Antibody variants against a PC4 domain protein

Our target is the transcriptional coactivator p15 (PC4) C-terminal domain-containing protein from Sphingomonadales.

Target sequence: MSGLPGFTDAPVWELARFDGRLIAGEREFRGKRFFELRLWAGEHGDKPTQKGVTLPTEQVRALADALQSYADRRDAIAPNVPA

Starting antibody Fv, numbered sequentially along each chain: VH: EVQLVESGGGLVQPGGSLRLSCAASGFTISDYDMNWVRQAPGKGLEWVGEIRVTSDGDTTHYAESVKGRFTISRDDSKNSLYLQMNSLKTEDTAVYYCARLIIEIGADGYVLHGMDPWGQGTTVTVSS VL: DIVMTQTPLSLSVTPGQPASISCKSSQSLNKGLPFPGFNWVLQKPGQSPQRLIYEASKRASGVPDRFSGSGSGTDFTLKISRVEAEDVGVYYCMQFQDLITFGQGTKLEIK

A model of the two together, with the target as the first chain:
């Protein structure tokens, strides 16, 4: 559920870690939108930590394309390709 | 030099109207959230309202004490902020400051700088 | 609205002595971002307010290092390690996490 502070919609990605939850999604602060990958922690997992990076929302497409290209290359040389 | 200069203050009767101006130099006013803050004689600072940066749609918000009576606007061609005050009350007597709010969020990370600069203030007296 | 409560409201200090001012917010100022939307502001006699500390602990340009800020969440503190005559004025905390509100102010005087 997208009950965390500042998210404009449900987060697009999450990874559980020993020190919290690494969450990717679009956030908003005082009307200013940004995309963020950030570790969240605290007793209820609702406190953003200083461990994270932000990205202007207009740059998200470029990063997504780069990550897709990386993943495709990775899959092409993964374990089902004989050494 | 970054600077804000308020003008338009004066003596006005209760129920009257007054328009304050705030001229900005050294920066582009439409790139920042701009604020009005007032200080009644011998009292503390009280936020009056804001107009948000143009990229956020020029959204305005007001303190409850002035909502419906005061209107904030911005003229980008004159690099100026305005406060239209209607239905003035004696409680509106104060020095009125304009202030820039700086919030950086983006590729460079973010920094919550807050209010800088503040103008010199202009005095509004609402009295019979 | 987030209420900002300062203590003390008045402080009289011998030159060279330390001073400490507390500010409590009615809600956490770290819920939106990992750094608080928080300033300490100084208004010297006869002058406009000026920003002193941002993000609770970072000094604005030109602010002497005898000023230090600390705190997070709801509890914030401004300290002056050695008060000088030029430090007289009224100190305000303010938040800009959710709209904007100020503390009541703390008047610092020299005894």

Every structure and binding effect we discuss is computed rather than measured.

We begin with heavy-chain Y110E, in CDR-H3. Predicted binding is essentially unchanged. The tyrosine rests against target R38 and T54, while the glutamate forms a salt bridge with target R38. Trading packing for a charge pair seems to come out even, so the starting design remains the current lead.

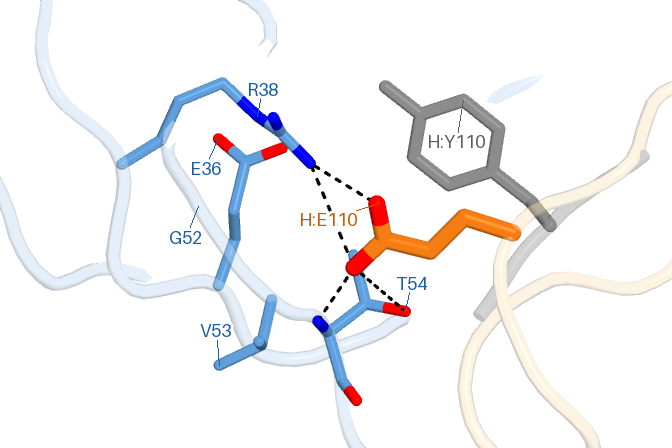
Heavy-chain Y110E near target R38 and T54, with the old side chain gray, the new one orange and target residues blue. These views use one predicted model apiece and draw its polar contacts as dashes; a bond that most other predictions lack is treated as absent in the text.

Next we combine heavy-chain R52K and G106L with light-chain L99V. The set is predicted to be deleterious. In the current lead, heavy-chain R52 and light-chain L99 both contact target R30, and the heavy-chain G106 backbone hydrogen-bonds to target T54. The variant cannot be placed reliably on the target, so we cannot tell which contact suffers.

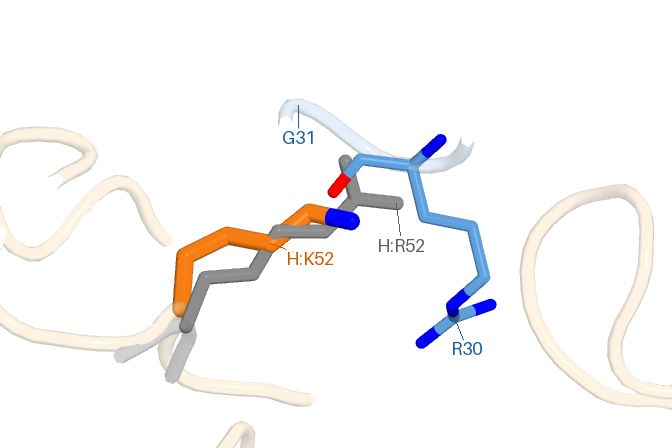
Heavy-chain R52K, overlaid on the earlier pose, near target R30 and G31.

Heavy-chain I103V, in CDR-H3, is predicted to be neutral. Isoleucine lies against target F29, R30 and K32, and the shorter valine gives up the R30 contact. Heavy-chain L101 now reaches that arginine, which may compensate. We keep the isoleucine.

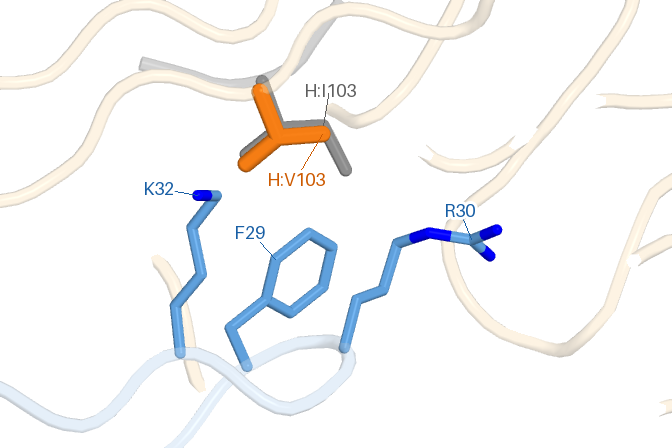
Heavy-chain I103V with target F29, R30 and K32.

Now consider heavy-chain S55N, in CDR-H2. Predicted binding is improved. Serine has no stable partner, whereas asparagine packs against target R33, hydrogen-bonds to its backbone, and pairs backbone to backbone with target G31. Its neighbors join in: heavy-chain V53 hydrogen-bonds to target K32, heavy-chain T54 meets target G31, and heavy-chain D56 leaves that glycine for a salt bridge with target R33. Asparagine readily adopts turn conformations, so it may help seat the whole loop. This becomes the current lead.

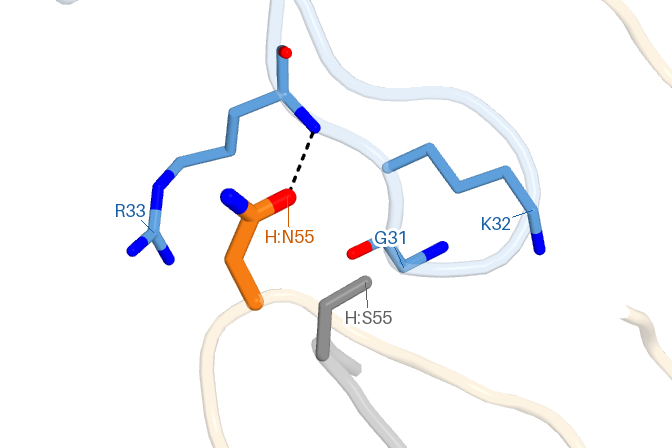
Heavy-chain S55N with target G31, K32 and R33, the old binder overlaid on the new pose.

With heavy-chain I105L, in CDR-H3, predicted binding is about the same. Both isomers touch target F34, but leucine exchanges target F29 for P56. One hydrophobic contact apparently substitutes for another, and the current lead stands.

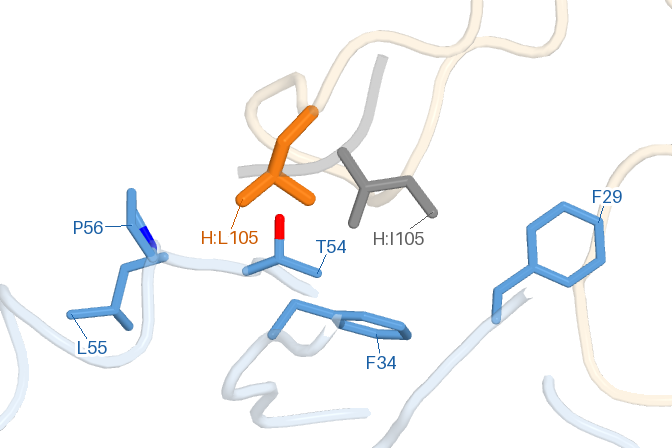
Heavy-chain I105L among target F29, F34 and P56.

What about heavy-chain R52K alone? It is predicted to weaken binding. This CDR-H2 arginine lies against target R30 despite their like charges. Lysine keeps the packing without the close charge contact, while light-chain L99 loses its hydrogen bond to the same residue. The contacts offer no clear explanation, though arginine's flat guanidinium group may simply fit better. The arginine stays.

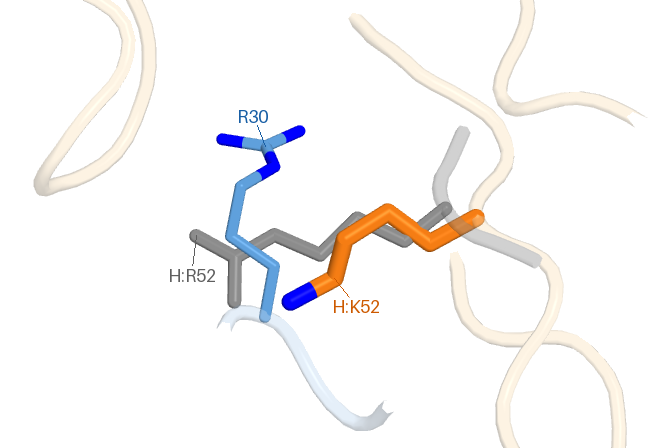
Heavy-chain R52K beside target R30.

Heavy-chain D33W and T54H come together with light-chain K31W. Predicted binding is greatly reduced, and no dependable complex emerges. In the current lead, heavy-chain D33, in CDR-H1, forms salt bridges with target R30 and K32, which tryptophan cannot do. That is a plausible cause, but the other replacements also add bulk near target G31 and P5.

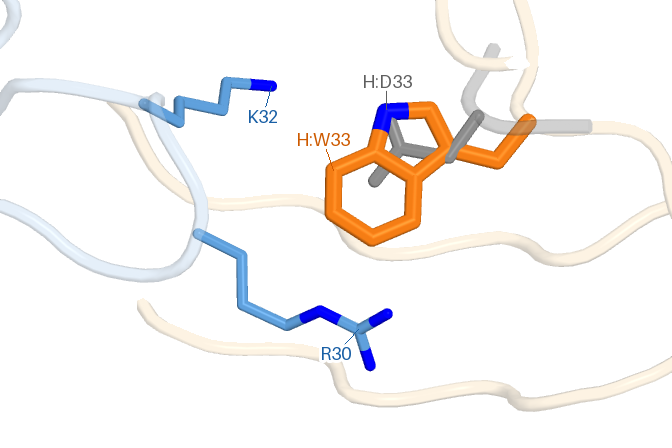
Heavy-chain D33W with target R30 and K32.

Another variant carries heavy-chain D33I, N55R and A107V. It is computed to be strongly unfavorable, again with no trustworthy pose. It removes the same acid, replaces the asparagine that engages target G31 and R33, and enlarges a residue lying against target P56. We cannot separate these effects.

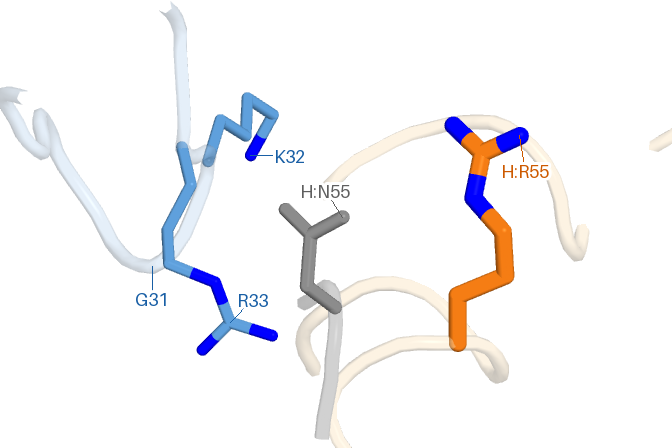
Heavy-chain N55R, overlaid on the earlier pose, near target G31, K32 and R33.

We turn to heavy-chain V53D with light-chain N30W and Q97W. This variant is inferior to the current lead by the score. The aspartate gains a salt bridge with target K32, and light-chain W97 meets target F29, while light-chain W30 finds no lasting partner. However, heavy-chain N55 loses its hydrogen bonds to target G31 and R33. The new contacts may not repay that disturbance of CDR-H2.

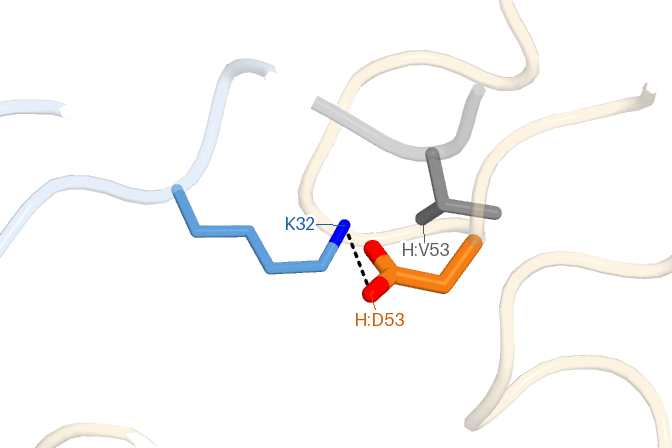
Heavy-chain V53D beside target K32.

Heavy-chain D108T leaves predicted binding effectively unchanged. Neither residue makes a persistent target contact from this CDR-H3 position, which suggests that its charge matters little here. We retain the aspartate.

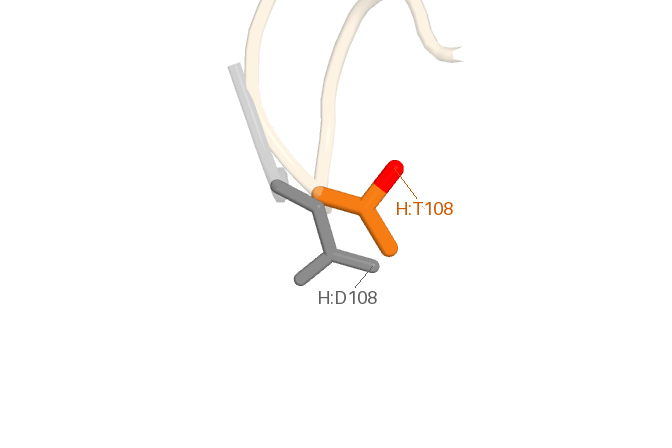
Heavy-chain D108T, with no target residue near enough to draw.

On the light chain, we combine N30H, P34Y and L99E. Together they are predicted to be neutral. The histidine has no consistent contact, and the tyrosine keeps proline's packing against target T49 and Q50 but not R38 or P48. The glutamate only grazes target R30, and light-chain D98 takes over the backbone hydrogen bond there, perhaps cushioning the change. None is carried forward.

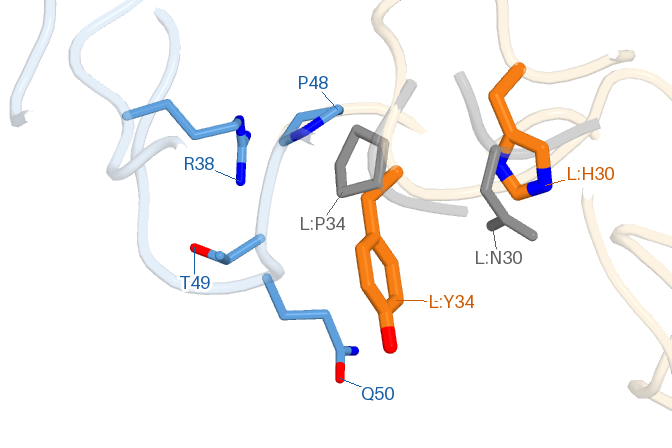
Light-chain P34Y and N30H with target R38, P48, T49 and Q50.

For light-chain F96L, in CDR-L3, the computed effect is neutral. A backbone hydrogen bond to target R30 gives way to packing against target F29, and light-chain P34 and L99 shed contacts too. The new packing may offset those losses, or they may cost little. The current lead stays.

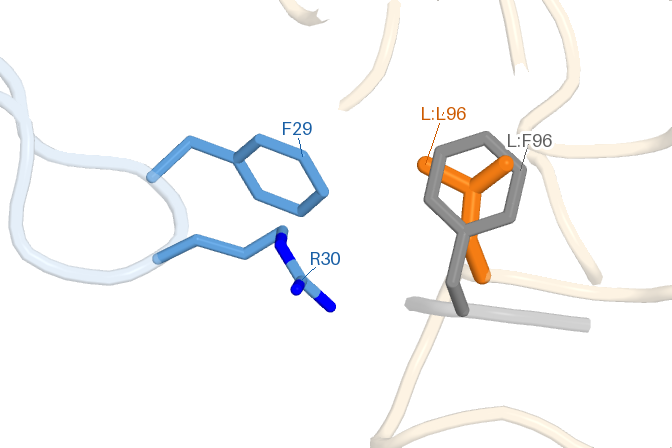
Light-chain F96L near target F29 and R30.

Back in CDR-H3, heavy-chain Y110L is predicted to strengthen binding. In the current lead, the tyrosine merely brushes target F34, E36, R38 and T54. Leucine settles against target F29 and F34, both strand residues. Heavy-chain A107 also gains a backbone pairing with target T54, and the heavy-chain D108 backbone bonds to target R38, although heavy-chain I105 and light-chain P34 lose some packing. A compact aliphatic side chain seems to suit the aromatic patch and let the loop's backbone engage. We adopt this variant.

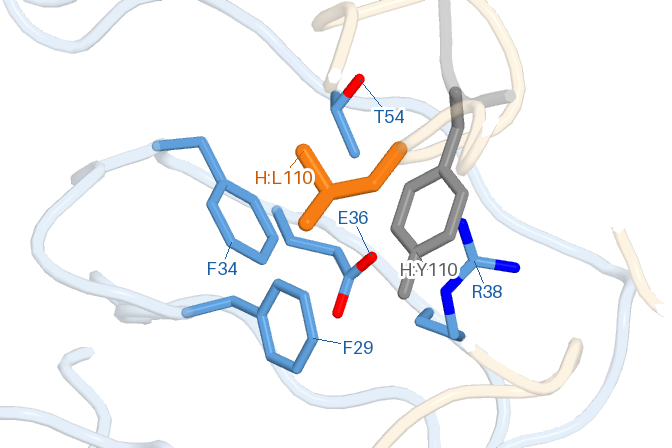
Heavy-chain Y110L with target F29, F34, R38 and T54.

From there, heavy-chain V53W is computed to be unfavorable. Tryptophan lies against target G31 and K32, but valine's backbone hydrogen bond to that lysine disappears. So do the heavy-chain D33 salt bridge to it and the backbone pairing of heavy-chain N55 with target G31. As in the variant with aspartate here, a new contact appears to come at the expense of the loop's fit. Valine stays.

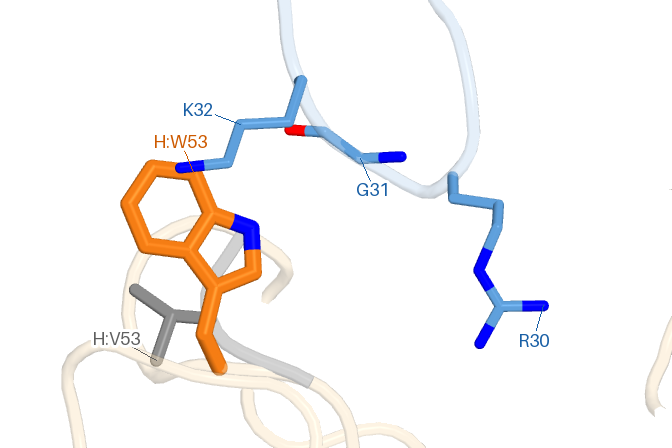
Heavy-chain V53W near target R30, G31 and K32.

Now take heavy-chain I105T, A107L and G109Y. Predicted binding is reduced. Threonine loses isoleucine's packing against target F34 and P56, while heavy-chain positions 107 and 109 give up their backbone hydrogen bonds to target T54 and only skim it. CDR-H3 seems to loosen its hold, though no single replacement can take the blame.

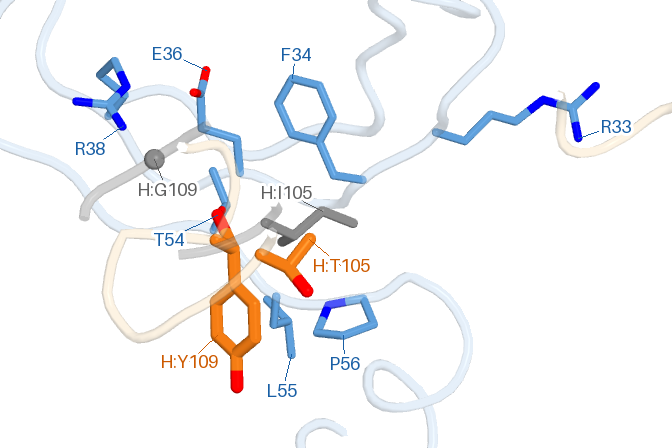
Heavy-chain I105T and G109Y with target F34, T54 and P56.

Next come heavy-chain I105L and A107I with light-chain F35N. The combination is predicted to be beneficial and becomes the current lead. Leucine contacts target T54 as well as F34 and P56, and isoleucine preserves the backbone pairing with target T54. In CDR-L1, asparagine replaces packing against target Q50 with a hydrogen bond, a natural match between amides, and the light-chain P34 backbone bonds there too. Heavy-chain I105L alone is predicted to be neutral in an earlier background, so we credit the set as a whole.

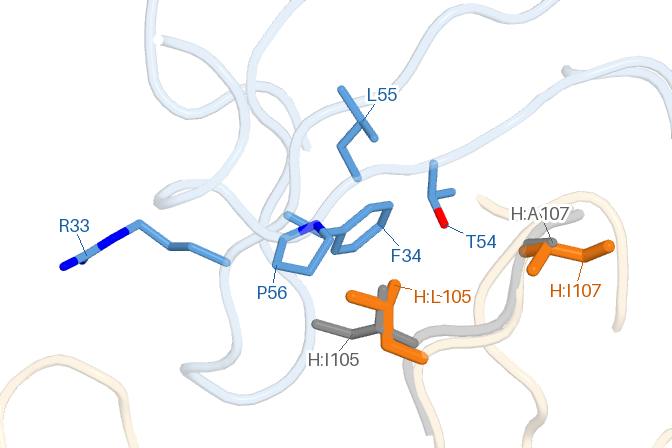
Heavy-chain I105L and A107I with target F34, T54 and P56.

Heavy-chain L110F is predicted to weaken binding. Both side chains lie against target F29 and F34, so the contacts alone do not explain the difference. Since tyrosine also ranks below leucine here, an aromatic ring may fit this space less comfortably. We keep the leucine.

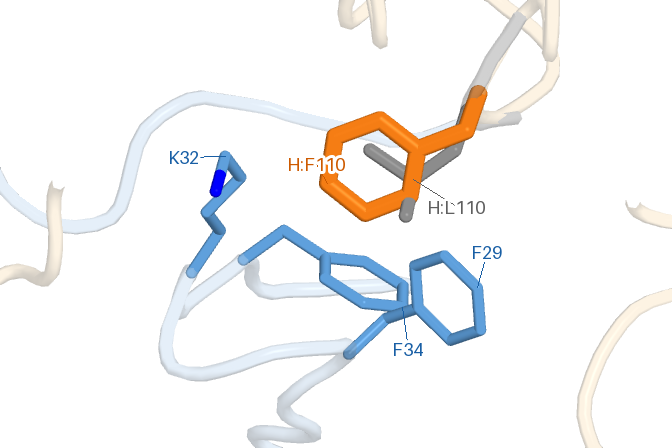
Heavy-chain L110F with target F29, K32 and F34.

The best design overall therefore carries heavy-chain S55N, I105L, A107I and Y110L with light-chain F35N. Its predicted binding is greatly improved over the start, and its interface is modelled with confidence.

Final sequence: VH: EVQLVESGGGLVQPGGSLRLSCAASGFTISDYDMNWVRQAPGKGLEWVGEIRVTNDGDTTHYAESVKGRFTISRDDSKNSLYLQMNSLKTEDTAVYYCARLIIELGIDGLVLHGMDPWGQGTTVTVSS VL: DIVMTQTPLSLSVTPGQPASISCKSSQSLNKGLPNPGFNWVLQKPGQSPQRLIYEASKRASGVPDRFSGSGSGTDFTLKISRVEAEDVGVYYCMQFQDLITFGQGTKLEIK

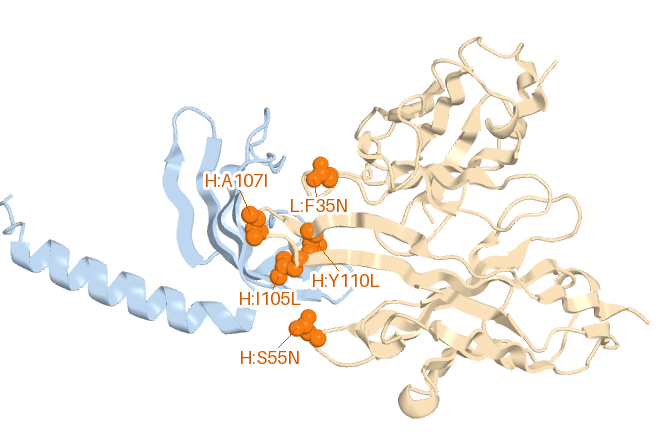
The whole final complex, with the target pale blue, the binder pale orange and side chains that differ from the start as orange spheres.

So what does this target want? Around target R30 to R33, the predictions favor acids and a closely fitted CDR-H2. Heavy-chain D33, E50 and D56 supply salt bridges, and heavy-chain N55 holds the target's backbone. Arginine is preferred to lysine at heavy-chain 52, despite the nearby positive charge.

Across target F29, F34 and P56, they favor aliphatic side chains from CDR-H3: isoleucine or valine at heavy-chain 103, leucine or isoleucine at 105, and leucine at 110. Heavy-chain G106 and I107 add backbone hydrogen bonds to target T54. Light-chain N35 offers target Q50 a polar partner, though its support comes only from a combination.

The predictions argue against aromatic rings at heavy-chain 110 and tryptophan at heavy-chain 53. Less directly, the combined variants warn against removing heavy-chain D33, putting an acid at heavy-chain 53, or making heavy-chain 105 polar. Above all, they favor side chains that add contact while preserving the heavy-chain loops' backbone hydrogen bonds to the target.